The target was the RapZ C-terminal domain-containing protein from Streptomyces.

Target sequence: MASIRITSYGTGHNDAPTAPDPVVVDTTALRNPPDDPAVRARLTQLTGRHADVAAYVLATPGAHDLIDNARRSIEQRIEGGEQRIDVHVHCYGGRHRSVAIAELLAVDLSVLDDYVHIHHRHIDQPILPARTTA

Starting nanobody (VHH), numbered sequentially along the chain: QVQLVESGGALVQPGGSLRLSCAASGFTSDYYAMRWYRQAPGKEREWVAGIVVINGYTSYEDSVEGRFTISRDDARNTVYLQMNSLKPEDTAVYYCTKVEIDEEEETAKTYWGQGTQVTVSS

Computed backbone of the complex, before any changes:
């Protein structure tokens, strides 16, 4: 029985979690509430734990594939005999995309293992300014 | 207290159909995932189908895809498994599950129903 430890974080905080060989899940390509004027006023102030934020992020084409690919990687490590699997899920700000995906991955994995730990490293940090695009 | 109650299991002939139900009660949110598992005698439990409650995204184990359909009735807080074209290898106890995150303990928790027996035999 493996211990699965999921940590979400924001790369913009320069405070990444460390582990020797984590499964890395990059959520930065998923749609982001601060970047979308239609939802920015309401959703930016929520976190990825809120159902409306999670639904918004999951509406990105390929979002479920991202989760499925991560689950498959973790399953392969369990089948390979690893007893502790660190999973690092990130976006830029660490409040919306990575939080939502980490929550859903934790839900997805809990049926493979009776114990899945989840920690949101930057969920309480300040909202970072929107990144400028060239 | 979270409770999940399955119903609808029966003895059916090969090629037959059944609809299983899972009524959920005793908790504040149904918002992540609900799933069906099955366990045949002497075998490990296996995942059958799942639904992500937030947007209704469904997924299936390869051997049941096209034959089984998971759905949810938001108004009744009930999840269904429609099973068509049943085969003897579908014989098992079917379990409904719900997974939610405990924010204070920082853990995912899975709740299991007691199961309902499906037997496919001529």

All structures and binding changes described here were computational predictions, not experimental observations.

## Mutant 1: Asp30Ile

The predicted binding outlook for Asp30Ile, in the binder's CDR1 loop, was positive. Aspartate had made no stable contact, whereas isoleucine rested against target Ala51, and neighbouring binder Tyr31 reached target Ala100. A nonpolar side chain probably suited the alanine methyl group better than a carboxylate did. This mutant became the parent.

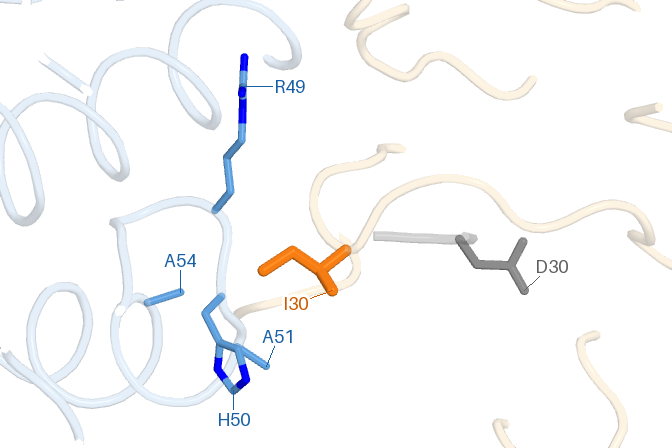
Asp30Ile, with the old binder overlaid on the new pose, showing the old side chain in gray, the new in orange, and target Arg49, His50, Ala51 and Ala54 in blue. Throughout, dashed lines are the polar contacts of just the one model drawn; the description keeps to bonds found in a majority of the models.

## Mutant 2: Glu106Arg

The computed affinity of the CDR3 mutant Glu106Arg came out about even with that of the parent, which was retained. Arginine lost glutamate's hydrogen bond to target His119 and approached the similarly charged target Arg49, but the main-chain hydrogen bond to target Ile118 persisted. That backbone pairing may have mattered more than side-chain charge.

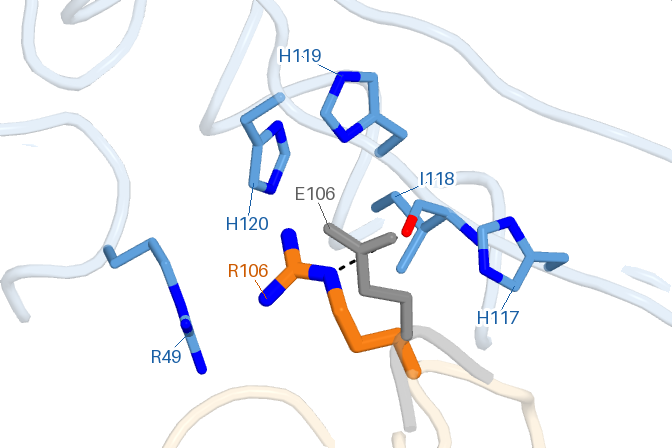
Glu106Arg beside target Arg49, His117, Ile118 and His119.

## Mutant 3: Tyr31Phe

Our model suggested that Tyr31Phe, in CDR1, hindered recognition of the target, and it was not kept. The ring still met target Ala54, Glu103 and Leu104 and added Arg49, but lost Ala100 and the hydrogen bond to the target's Gly48 backbone. The tyrosine hydroxyl probably anchored the ring there.

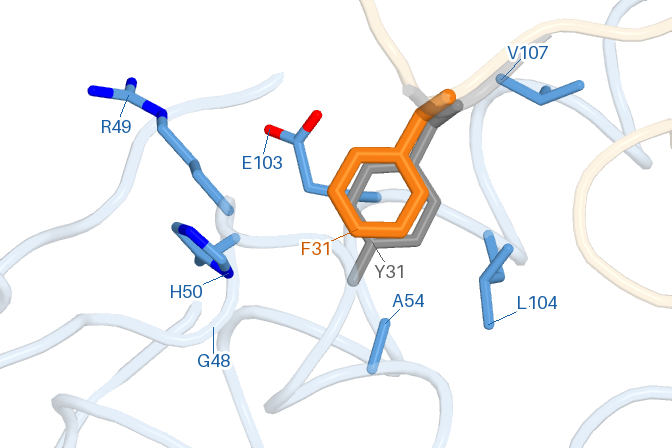
Tyr31Phe among target Gly48, Arg49, Ala54, Glu103 and Leu104.

## Mutant 4: Glu106Gln

Next to the parent, the Glu106Gln mutant was predicted to bind about equally well. Glutamine gave up target His117 and His119 but lay against target Ile118 and kept the backbone bond to it. The negative charge again appeared dispensable, and the parent was unchanged.

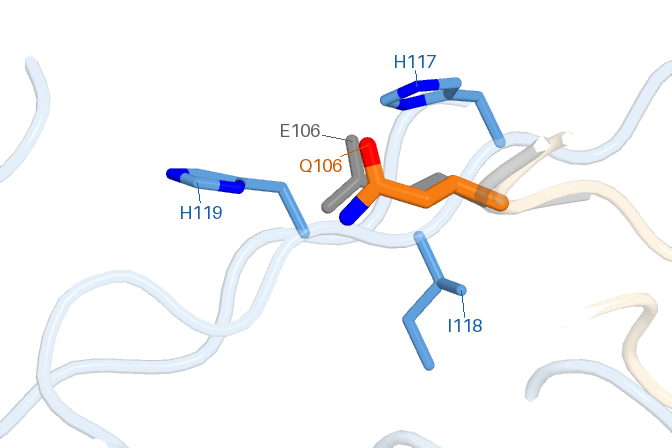
Glu106Gln alongside target His117, Ile118 and His119.

## Mutant 5: Ile30Asn

The Ile30Asn mutant was modelled as a worse binder than the parent and was set aside. Asparagine lost isoleucine's contact with target Ala51, while binder Tyr31 lost its hold on target Gly48, Ala54 and Ala100. A polar amide was apparently a poor substitute for a hydrocarbon of similar size.

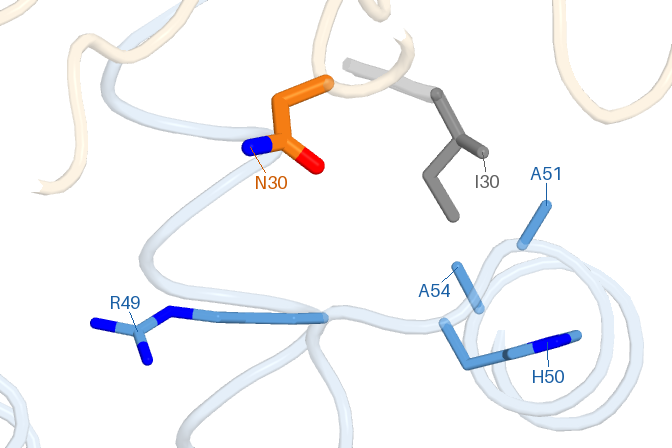
Ile30Asn with target Arg49, His50, Ala51 and Ala54.

## Mutant 6: Glu103Tyr

For Glu103Tyr, in the binder's CDR3, the computed outlook was favourable. Glutamate had formed a salt bridge with target Arg49. Tyrosine still leaned on that arginine and also touched and hydrogen-bonded to the target's own Glu103. A neutral, polar ring plausibly suited this pair of opposite charges better than an acid did. This mutant became the parent.

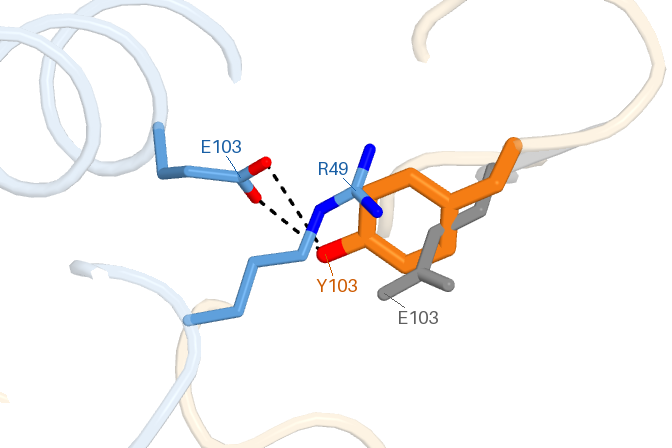
Binder Glu103Tyr with target Arg49 and Glu103.

## Mutant 7: Glu106Gly

Set against the new parent, Glu106Gly came out behind in predicted affinity and was dropped. The backbone bond to target Ile118 survived, but contacts with target His117 and His119 did not. Because glutamine had shed the same contacts without penalty, glycine's flexibility or its lack of a side chain to cover the target strand was the likelier cause.

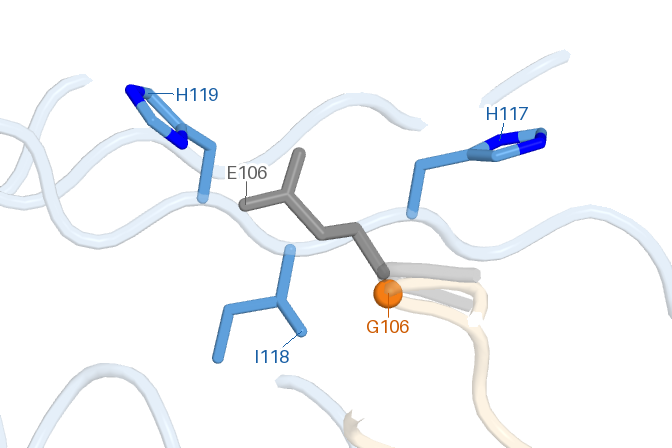
Glu106Gly next to target His117, Ile118 and His119.

## Mutant 8: Val52Ile

The model indicated that Val52Ile, in CDR2, impaired recognition, so valine stayed. Isoleucine kept valine's contact with target Asp108 and added target Leu104, but binder Ala33 and Tyr37 parted from target Val107 and Leu112, respectively. The extra bulk may have shifted the interface, although the contacts did not establish this.

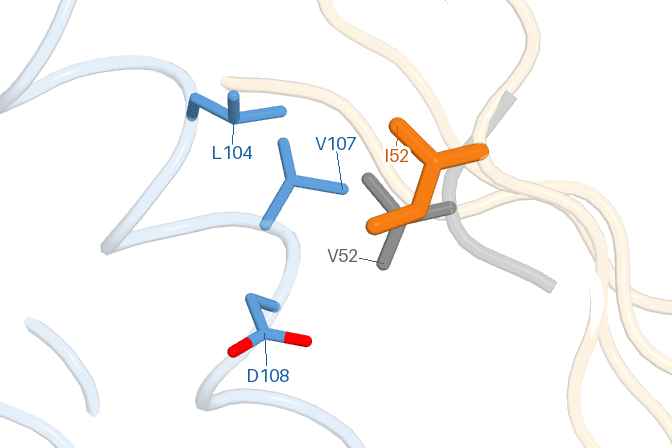
Val52Ile with target Leu104, Val107 and Asp108.

## Mutant 9: Tyr57Trp

The CDR2 mutant Tyr57Trp was expected to bind about as well as the parent, which remained in place. Tyrosine had lain against target Arg71, whereas tryptophan met target Asp68. The larger ring seemingly traded one helix contact for another without net benefit.

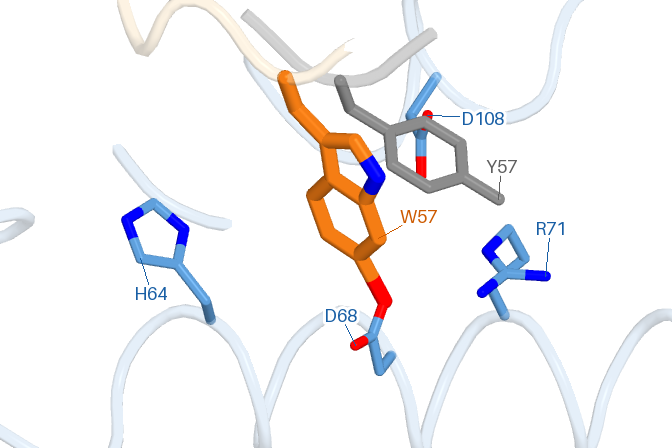
Tyr57Trp with target His64, Asp68, Arg71 and Asp108.

## Mutant 10: Ile30Ser

The Ile30Ser mutant was predicted to be a far worse binder than the parent and was discarded. Serine made no lasting contact, and binder Ile54 picked up target Ala51 and Ala55 while leaving target Leu58. A small polar side chain presumably could not supply isoleucine's nonpolar surface against Ala51.

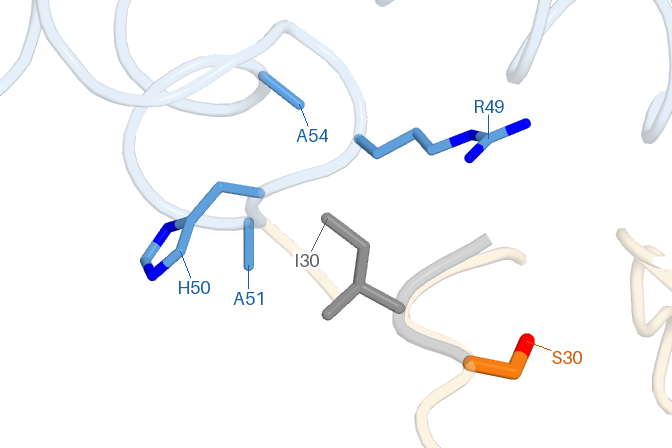
Ile30Ser with target Arg49, His50, Ala51 and Ala54.

## Mutant 11: Tyr31Phe

Repeated in the parent carrying binder Tyr103, Tyr31Phe had a negative predicted binding outlook and was not adopted. The bond to the target's Gly48 backbone and the contact with target Ala100 again disappeared while the other ring contacts held, supporting a role for the hydroxyl.

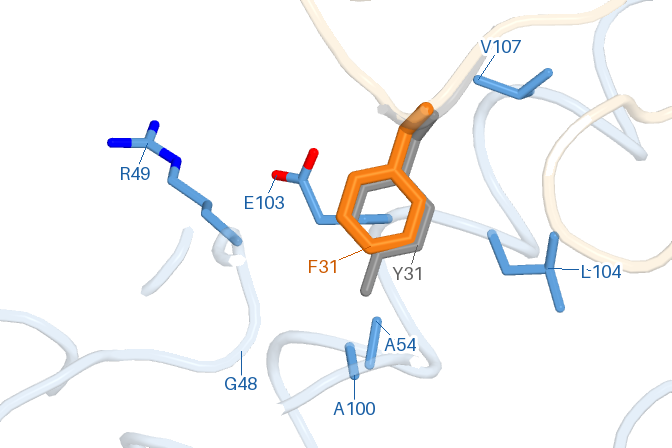
Tyr31Phe among target Gly48, Arg49, Ala54, Ala100, Glu103 and Leu104.

## Mutant 12: Ile30Asn

Ile30Asn, also repeated in this parent, fell far behind it in computed affinity and was rejected. Asparagine left target Ala51 and only grazed target Arg49, and binder Tyr31 again lost target Ala100. This fitted a nonpolar preference, though the contacts did not explain why the penalty was larger than before.

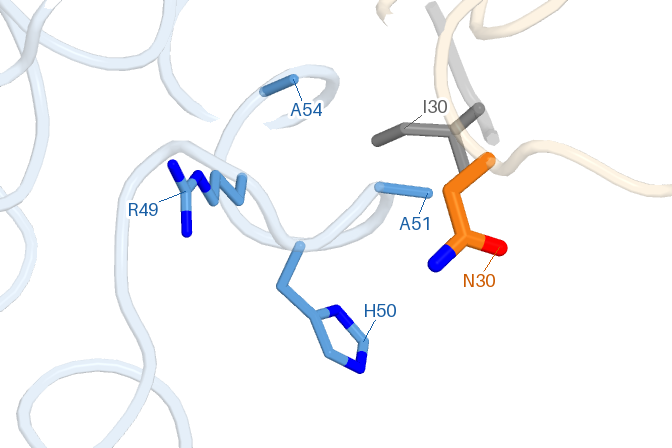
Ile30Asn shown with target Arg49, His50, Ala51 and Ala54.

## Mutant 13: Tyr32Arg

Our model suggested that Tyr32Arg, in CDR1, weakened recognition, and tyrosine was retained. The ring had only brushed target Val107, and arginine found no stable partner. So small a direct change did not readily explain the result; tyrosine may instead have supported the loop's shape.

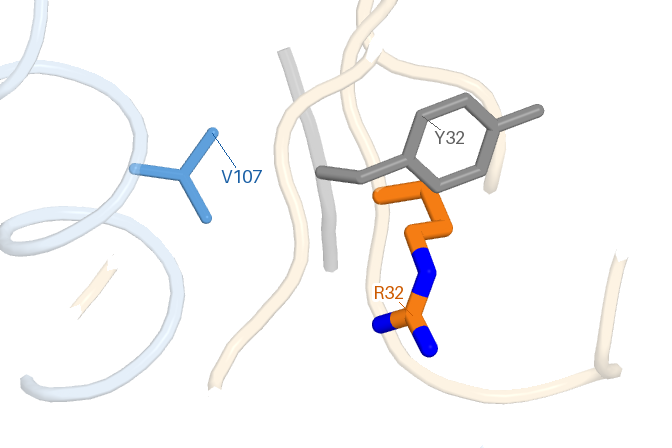
Tyr32Arg with target Val107.

## Mutant 14: Ala33Asp

Compared with the parent, the CDR1 mutant Ala33Asp was predicted to bind far worse and was not carried forward. Like alanine, aspartate touched target Val107, but it also brought a negative charge near target Asp108. Repulsion and the cost of placing a carboxylate against a nonpolar side chain probably both contributed.

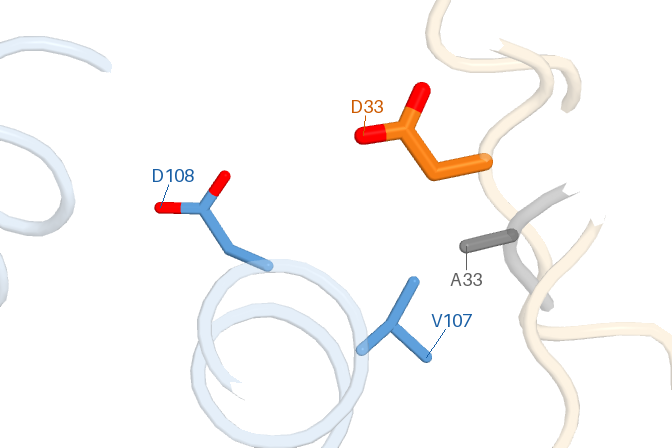
Ala33Asp beside target Val107 and Asp108.

## Mutant 15: Tyr57Arg

The Tyr57Arg mutant was modelled as a better binder than the parent, and the replacement was kept. Arginine preserved tyrosine's contact with target Arg71 and formed a salt bridge with target Asp108. That attraction, unavailable to tyrosine or tryptophan, apparently outweighed the nearby positive charge of Arg71.

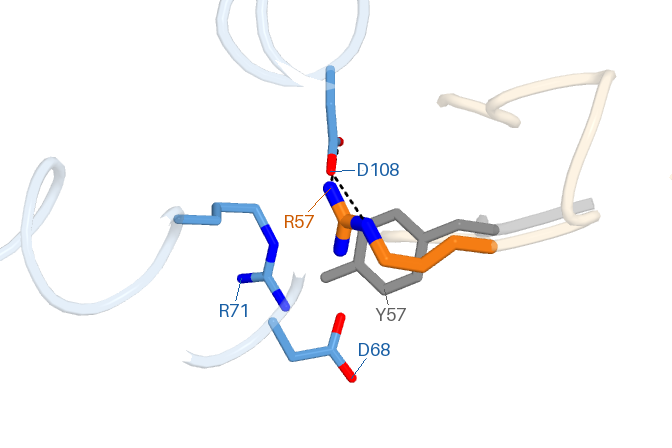
Tyr57Arg with target Asp68, Arg71 and Asp108.

## Final design and target preferences

The best design combined Asp30Ile, Tyr57Arg and Glu103Tyr. It was predicted to bind far better than the starting nanobody, with a confidently modelled interface.

Final sequence: QVQLVESGGALVQPGGSLRLSCAASGFTSIYYAMRWYRQAPGKEREWVAGIVVINGRTSYEDSVEGRFTISRDDARNTVYLQMNSLKPEDTAVYYCTKVEIDYEEETAKTYWGQGTQVTVSS

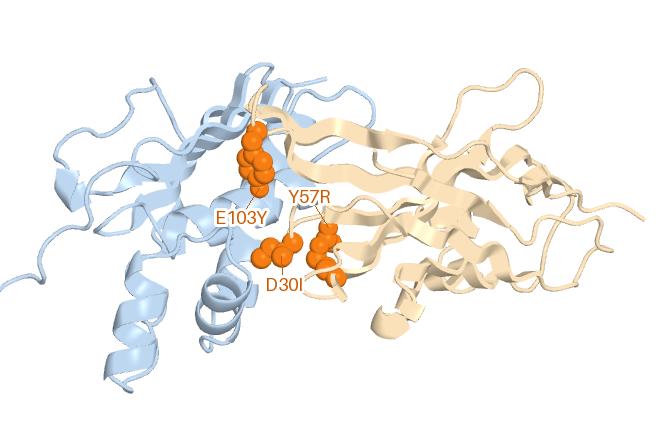
The whole final complex, with the target in pale blue, the binder in pale orange and side chains that differ from the start as orange spheres.

In the binder's CDR1, the predictions favoured nonpolar Ile30 against target Ala51, Tyr31 with its hydroxyl available to target Gly48, and small, uncharged Ala33 against target Val107. In CDR2 they favoured compact Val52 and positively charged Arg57 near target Asp108. In CDR3 they favoured a polar aromatic, Tyr103, spanning target Arg49 and Glu103, while binder position 106 paired with the target's Ile118 backbone and accepted glutamate, glutamine or arginine.

Other parts of the interface were never varied. These included binder Arg35, which hydrogen-bonded to the target backbone around Val107, binder Ile101, which lay against the same region, and binder Ala108, which paired with the backbone of target Val116.

The predictions argued most strongly against serine or asparagine at binder position 30 and aspartate at 33. They also disfavoured removing the hydroxyl at 31, arginine at 32, the bulkier isoleucine at 52 and glycine at 106.